The target is a bacterial demethylmenaquinone methyltransferase.

Target sequence: MKNPSPDNHLTSPIPPRTAVWRMFDRIAHRYDLLNRLLSFRQDVVWRKRVVNFLPERNQLHVLDLATGTGDLLIALQENSTRVASGVGIDLAEKMLEIGREKLRKKSLDERLTLQKGDAMAIPFPENTFDVVTIAFGIRNVEDVEKSLKEMYRVLKNKGRVLILEFSLPENRIFRAIYLFYFRNILPRIGGWISGDSTAYRYLNRTVETFPYGKEFCRLLQSAGFKEVSFTPLTFGIATIYQGDKVGEGSGHTI

Starting nanobody, numbered sequentially along the chain: QVQLQESGGGLVQPGGSLRLSCSASGSLSSMDVAGWYRQALGKQRELVANIFSDGRTIYIDSVKGRFTISRDNAKNMVYLQMNSLKPEDTAVYFCNALKLPNRENDKTQTYWGQGTQVTVSS

Modelled complex:
């Protein structure tokens, strides 16, 4: 049997999801550049769009999962007057260190805190936050359902989850064009810049295989969220999902 | 199974200090996170401070620099030193402990104390 083609990113060796944070930690100083290049800076625009989905009340306490360098928390704090404070958690210590420096330079370190933590085992009790967010991280979680249940647990009643993640376009023609770019053009650019294509290959493989659209909404519903919906961005190459914790009568007291 | 009991609350003047104590009936060292939460009249319970088993701490912005959380696993105690108290700190303060999920147990175990009243006169 001949070896598979080295250019077939779906069959190439990539780290398991349990080790993904170590991979990102190794390239942490290039993370922002790589992310911007791979998305043509759309990731910055998409993060700002999340602001439009915040609950309309004031004094929101936000938890950001897989926060990386803190870009989403920064975008929420800089583009909304409704966010009182935010906590970001991630397993990748070097990314958190870079994020803390960004917070200091922007004078945001009084309101925003980044720390080590696991999205499958959120280190806060039930009913703690108004909003839980995750941007470009849920596809990397080993047990997505466990993480969604933890997000539900730590939300207050009337709290909201907001998930920003890559998706595939629904339009067949644009999907074909996007997949051609994604599979053929992007590897050359990513390999040139990073010098290590492992993080890039992982990105490609997980984006093509991760549930999106209605399929992901069903996962949110099974975790207990109500008013579940999704909003495609940039022709469907990214999607914002939302769900609410509506709360149960006597069950919302603790 | 851990039972938590708070003590040290009371009435204090603005600018004063109090030290809250939380006694754990079981092994505190087996808890991944210990913390203090507070609930003012008519408001939702909010985080004040957490301390992790590895010593990391988190404080909400309004108490940073004034409050200090610590834990003594040998004595099964969690403390909250509250300095420079303000009327806005008036609340019932609850001790909390968490055992986080692992490979064998996928459910967070949460333990709460009964709470202790802290009143800062204006």
């Amino acid at each position: 049997m001949k070896n598979p083609s080295p250019d077939n990113h779906l069959t190439s060796p990539i780290p398991p999801r349990t080790a993904v944070w170590r991979m990102f930690d190794r390239i942490a100083h290039r993370y922002d550049l790589l992310n911007r290049l791979l998305s043509f800076r759309q990731d910055v625009v998409w993060r700002k769009r999340v602001v439009n989905f915040l609950p309309e009340r004031n004094q929101l306490h936000v938890l950001d999962l897989a926060t990386g360098t803190g870009d989403l928390l920064i975008a929420l704090q800089e583009n909304s007057t409704r966010v009182a404070s935010g906590v970001g958690i991630d397993l990748a210590e070097k990314m958190l260190e870079i994020g803390r420096e960004k917070l200091r330079k922007k004078s945001l370190d009084e309101r925003l805190t980044l720390q080590k933590g696991d999205a499958m085992a959120i280190p806060f009790p039930e009913n703690t936050f108004d909003v839980v967010t995750i941007a470009f991280g849920i596809r990397n979680v080993e047990d997505v359902e466990k993480s969604l249940k933890e997000m539900y647990r730590v939300l207050k009643n009337k709290g909201r989850v907001l998930i920003l993640e890559f998706s595939l376009p629904e339009n067949r023609i644009f999907r074909a064009i996007y997949l051609f770019y994604f599979r053929n053009i992007l590897p050359r650019i990513g390999g040139w810049i990073s010098g290590d294509s492992t993080a890039y290959r992982y990105l490609n493989r997980t984006v093509e295989t991760f549930p999106y659209g209605k399929e992901f909404c069903r996962l949110l519903q099974s975790a207990g969220f109500k008013e579940v919906s999704f909003t495609p961005l940039t022709f469907g190459i990214a999607t914002i999902y939302q769900g609410d914790k509506v709360g149960e009568g006597s069950g919302h007291t603790i | 199974q851990v039972q938590l009991q708070e003590s040290g609350g009371g009435l204090v003047q603005p600018g004063g200090s109090l030290r809250l104590s939380c006694s754990a009936s079981g092994s505190l060292s087996s808890m991944d996170v210990a913390g203090w939460y507070r609930q003012a009249l008519g408001k939702q319970r909010e985080l004040v401070a957490n301390i992790f088993s590895d010593g990391r701490t988190i404080y909400i912005d309004s108490v940073k620099g004034r409050f200090t959380i610590s834990r003594d696993n040998a004595k099964n105690m969690v403390y909250l030193q509250m300095n420079s108290l303000k009327p806005e700190d008036t609340a019932v303060y609850f001790c909390n402990a968490l055992k986080l999920p692992n490979r064998e147990n996928d459910k967070t175990q949460t333990y709460w104390g009964q709470g202790t009243q802290v009143t800062v006169s204006s």

All structures here are computed, and each change in binding reflects how a model rates the predicted interface rather than a measurement.

## Mutant 1

Q: What does R56F do to the nanobody?

A: It underperforms badly in silico, so the starting design remains the incumbent. Binder R56, in CDR2, only grazes target Q115 and K116, yet with phenylalanine the model cannot place the nanobody reliably. That faint contact does not explain so large a drop.

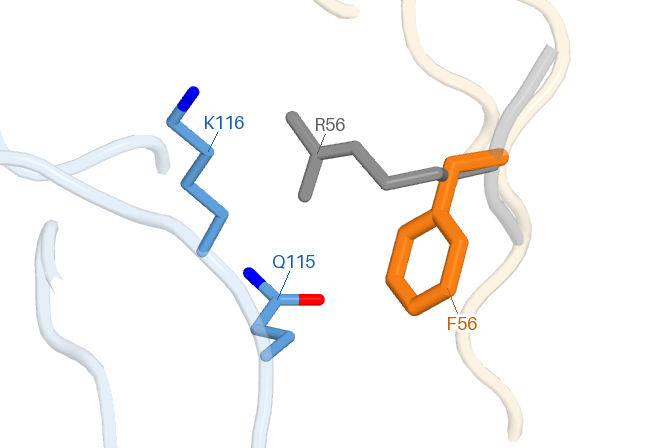
R56F overlaid on the earlier pose near target Q115 and K116, with the old side chain gray, the new one orange and target residues blue. Throughout, dashed lines are the polar contacts of just the one model drawn; only those that persist from model to model count as bonds in the text.

## Mutant 2

Q: How does I58N/P101F fare?

A: It is a far poorer predicted binder, with no dependable placement. In the incumbent, CDR2's I58 rests against target Q115 and F124, and CDR3's P101 against target A121 and K146. Losing a hydrophobic contact or a loop-stiffening proline could each be responsible.

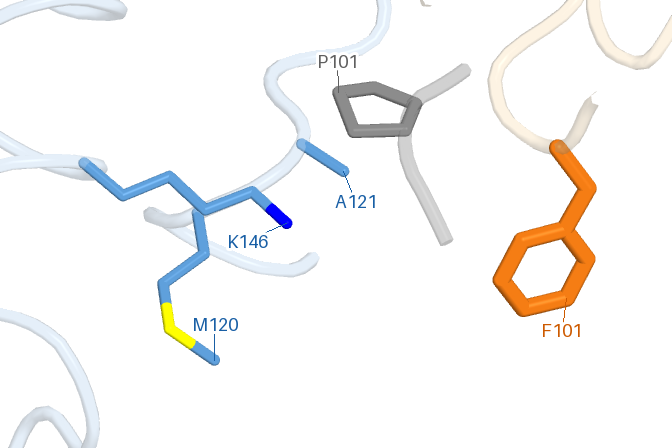
P101F overlaid on the earlier pose, near target M120, A121 and K146.

## Mutant 3

Q: What follows from R56I/K99R/D106P?

A: The mutant is far inferior by the score, and its position is uncertain. Binder K99 had no lasting contact, D106 just brushed target K146, and R56 was similarly peripheral. Proline might distort CDR3, but the swaps cannot be separated.

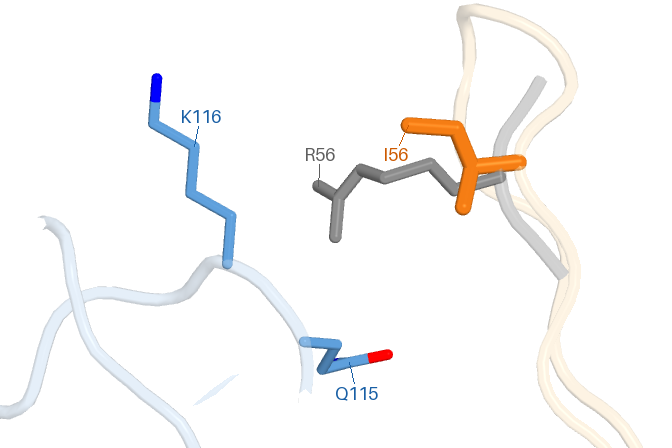
R56I overlaid on the earlier pose, near target Q115 and K116.

## Mutant 4

Q: Does N102S change the prediction?

A: Yes, it underperforms heavily in silico and no longer docks convincingly. Binder N102 has no consistent target partner, so contacts offer no explanation. The asparagine may help shape CDR3.

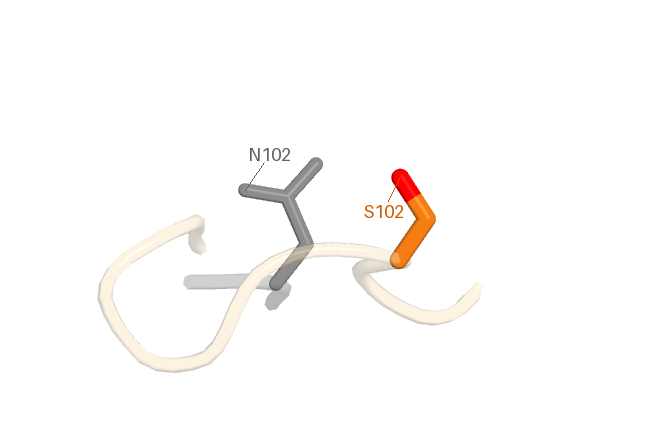
N102S, with no target residue close enough to be drawn.

## Mutant 5

Q: What about F52W/N102R?

A: A much poorer predicted binder results, without a trustworthy pose. CDR2's F52 lay against target Q115 and P123, where tryptophan may be too bulky. However, the mutant also loses N102, whose replacement was costly alone.

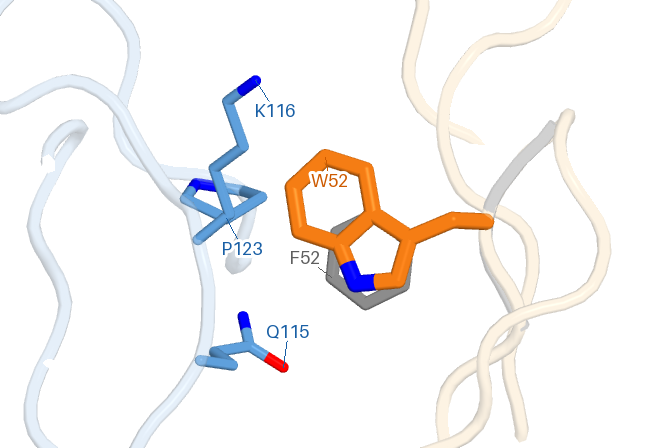
F52W overlaid on the earlier pose, near target Q115, K116 and P123.

## Mutant 6

Q: Where does V33Y/R56I/T108R stand?

A: By the score it is far inferior, and the model settles on no clear arrangement. CDR1's small V33 touched target P123, while CDR3's T108 hydrogen-bonded to target E150 and R153. Both grow considerably and binder R56 is lost again, so no single swap can be blamed.

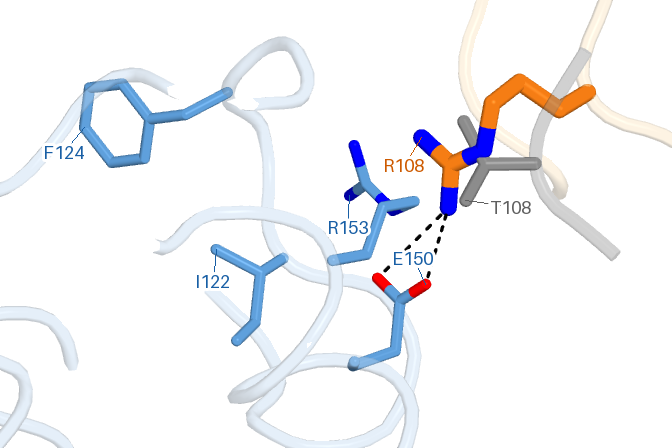
T108R near target I122, F124, E150 and R153.

## Mutant 7

Q: What happens with P101I?

A: In silico it underperforms by a wide margin, with no reliable docking. Binder P101 met target A121 and K146. Isoleucine is also nonpolar, which suggests that proline's compact ring or its restraint on the backbone is what matters.

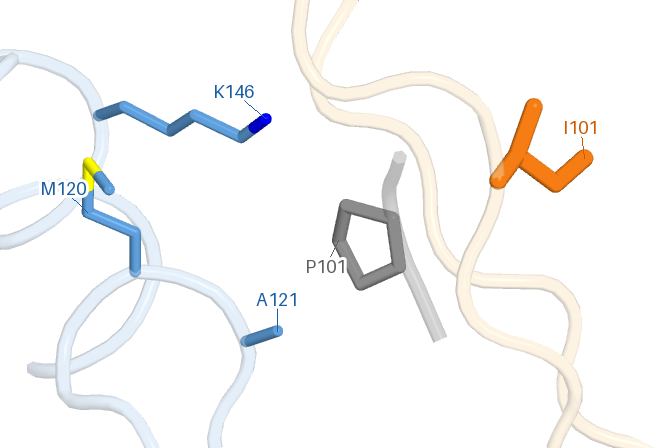
P101I overlaid on the earlier pose, near target M120, A121 and K146.

## Mutant 8

Q: How does N96F/T108N compare with the incumbent?

A: It is a better predicted binder and becomes the incumbent. Binder F96, in CDR3, keeps the contact with target P125, and a nonpolar ring plausibly suits proline better than an amide does. Binder N108 trades the hydrogen bonds to target E150 and R153 for one to target I122's backbone. Either swap could supply the gain.

Elsewhere, binder Y37 gains a hydrogen bond to target T128, and binder F52 reaches target F124. Binder L47, I58 and P101 lose touch with target F124, Q115 and K146, respectively.

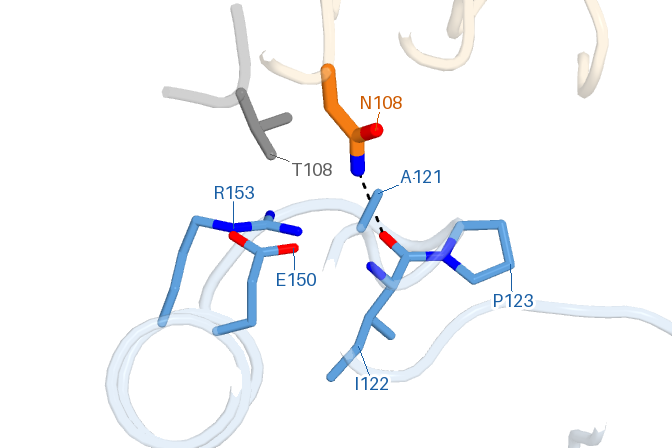
T108N near target A121, I122, P123, E150 and R153.

## Mutant 9

Q: What comes of I58L/L100V/N108R?

A: It outperforms the incumbent in silico, and all three swaps are carried forward. Binder R108 keeps the hydrogen bond to target I122's backbone and adds a salt bridge to target E150, while lying against the like-charged target R153. Binder V100 touches target A121 as well as P123. Binder L58 retains target V87 and F124 but loses T113.

The salt bridge is an attractive explanation, though it is not isolated. Arginine at 108 is evidently acceptable here, so mutant 6 may have suffered from its other swaps or its different background.

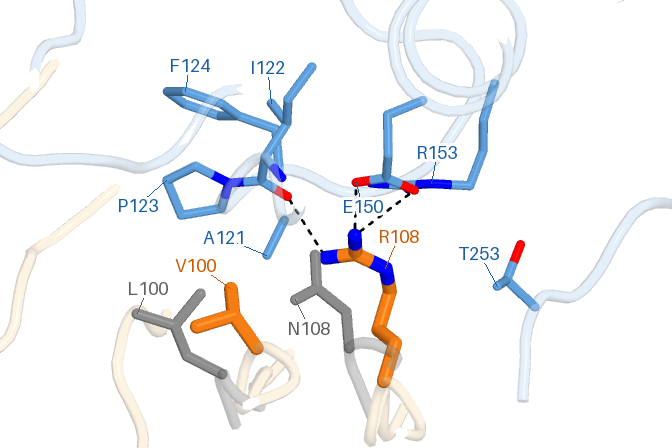
N108R and L100V near target A121, I122, P123, F124, E150 and R153.

## Mutant 10

Q: What is the effect of R103T?

A: It is about level by the score, and the incumbent stays. Neither side chain at this CDR3 position holds a lasting contact, which fits the result. Binder N50 loses its contact with target F124 at little apparent cost.

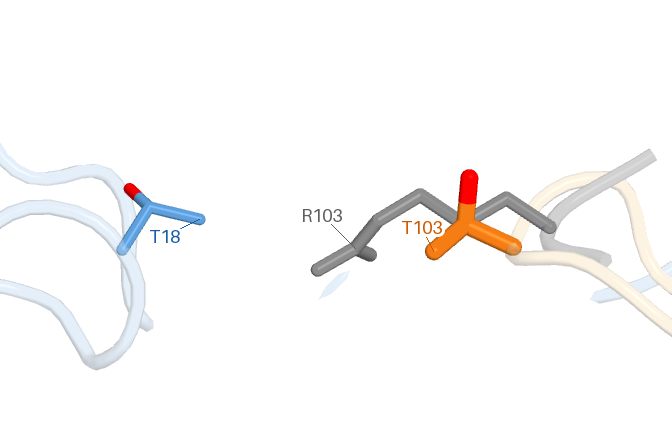
R103T with target T18.

## Mutant 11

Q: How does the model respond to R56K/P101L?

A: The mutant is a poorer predicted binder and is set aside. In the incumbent, binder R56 now forms a salt bridge with target E97 and lies against target R100 despite their shared charge. Lysine keeps the charge but loses the bridge, only skimming target T113 and Q115. Binder L101 gives up proline's contact with target A121.

The nanobody also shifts. It gains contacts with target V87 and Q59, but binder L58 leaves target F124, binder V100 leaves target A121, and binder D61 loses its salt bridge to target R111. Either swap could drive the movement.

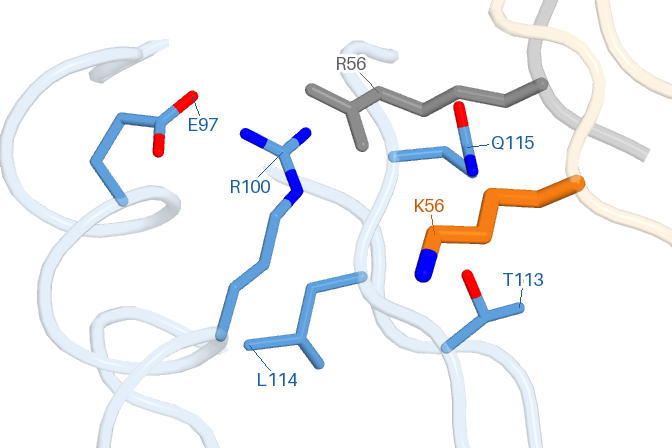
R56K near target E97, R100, T113, L114 and Q115.

## Mutant 12

Q: What does F96W/L98Y/R108W yield?

A: It severely underperforms in silico, leaving no credible pose. Binder F96 contacted target P125, and binder L98 spanned target P123, F124 and P125. Larger aromatics may crowd this patch, and tryptophan cannot reproduce binder R108's salt bridge to target E150.

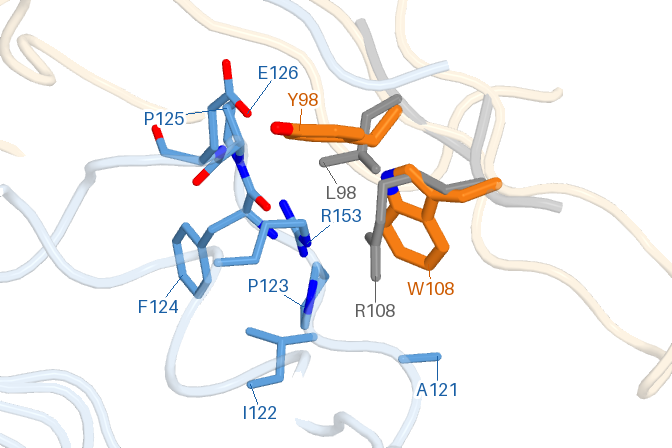
R108W and L98Y overlaid on the earlier pose, near target A121 through E126 and R153.

## Mutant 13

Q: And F96L?

A: It is superior by the score and takes over as incumbent. Leucine contacts target P125 just as phenylalanine did, while binder Y37 loses its bond to target T128 and binder N50 leaves target F124. The contacts alone do not explain the gain, but a smaller hydrophobic side chain may fit the proline more comfortably.

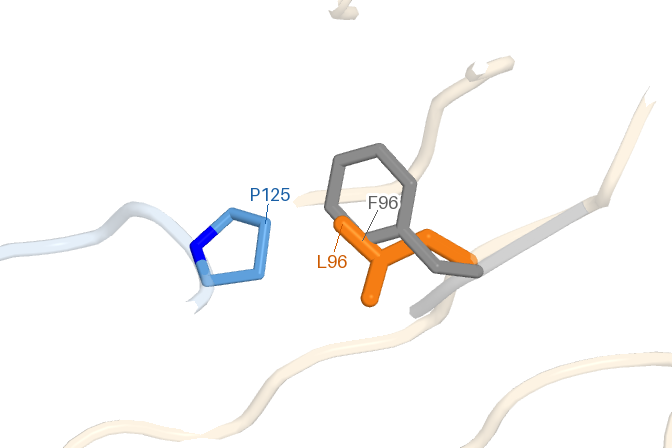
F96L beside target P125.

## Mutant 14

Q: How does N50W/R108Q turn out?

A: It is a far poorer predicted binder that the model cannot position with confidence. CDR2's N50 only lightly met target F124, and may have little room to grow. Glutamine at binder 108 can still hydrogen-bond, but lacks the charge to pair with target E150. Either change could account for the drop.

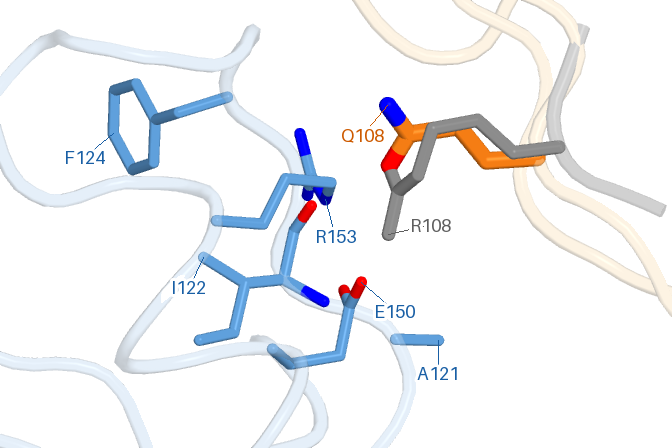
R108Q overlaid on the earlier pose, near target A121, I122, F124, E150 and R153.

## Mutant 15

Q: What results from F52L/R56S/R108T?

A: This mutant is greatly inferior by the score, and the incumbent stands. Binder L52 keeps target Q115 but loses P123 and F124. Binder S56 loses the salt bridge to target E97. Binder T108 still touches target R153, without the bridge to E150 or the bond to I122. The pose moves, and binder L98 leaves target P123. The three smaller side chains probably remove too many anchors together.

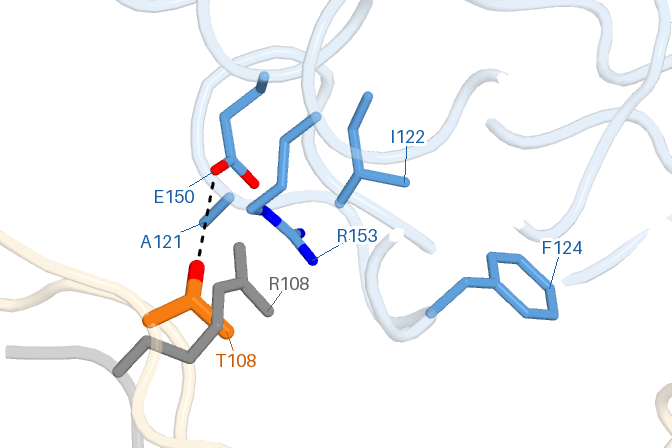
R108T near target A121, I122, F124, E150 and R153.

## What the predictions favor

The best design is mutant 13, which differs from the start by I58L/N96L/L100V/T108R. It is a far better predicted binder, and its modelled interface is confident.

Final sequence: QVQLQESGGGLVQPGGSLRLSCSASGSLSSMDVAGWYRQALGKQRELVANIFSDGRTLYIDSVKGRFTISRDNAKNMVYLQMNSLKPEDTAVYFCLALKVPNRENDKRQTYWGQGTQVTVSS

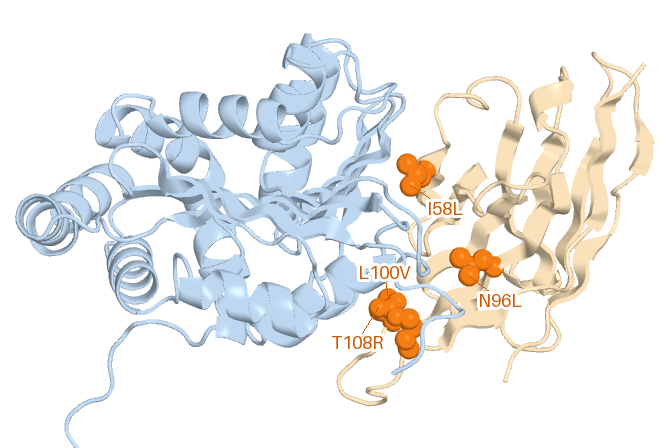
The final complex, with the target pale blue, the binder pale orange and the side chains that differ from the start as orange spheres.

The predictions favor nonpolar cover over the target's A121 to P125 loop. Binder V33, F52, L58, L96, L98, V100 and P101 provide it, with framework Y37 and W112 also against target P125. At binder 96, leucine is preferred to phenylalanine.

Around that patch, the favored design pairs charges: binder R56 with target E97, binder R108 with target E150, and binder D61 with target R111. Binder D54 hydrogen-bonds to target Q115, while binder K64 and R108 bond to the target backbone at E110 and I122.

The predictions argue against replacing binder R56, P101 or N102, each costly in a single swap on the starting design. They also discourage bulkier aromatics at binder 33, 50, 52, 96 and 98, and removing the charge at 108, although that evidence comes only from combined swaps.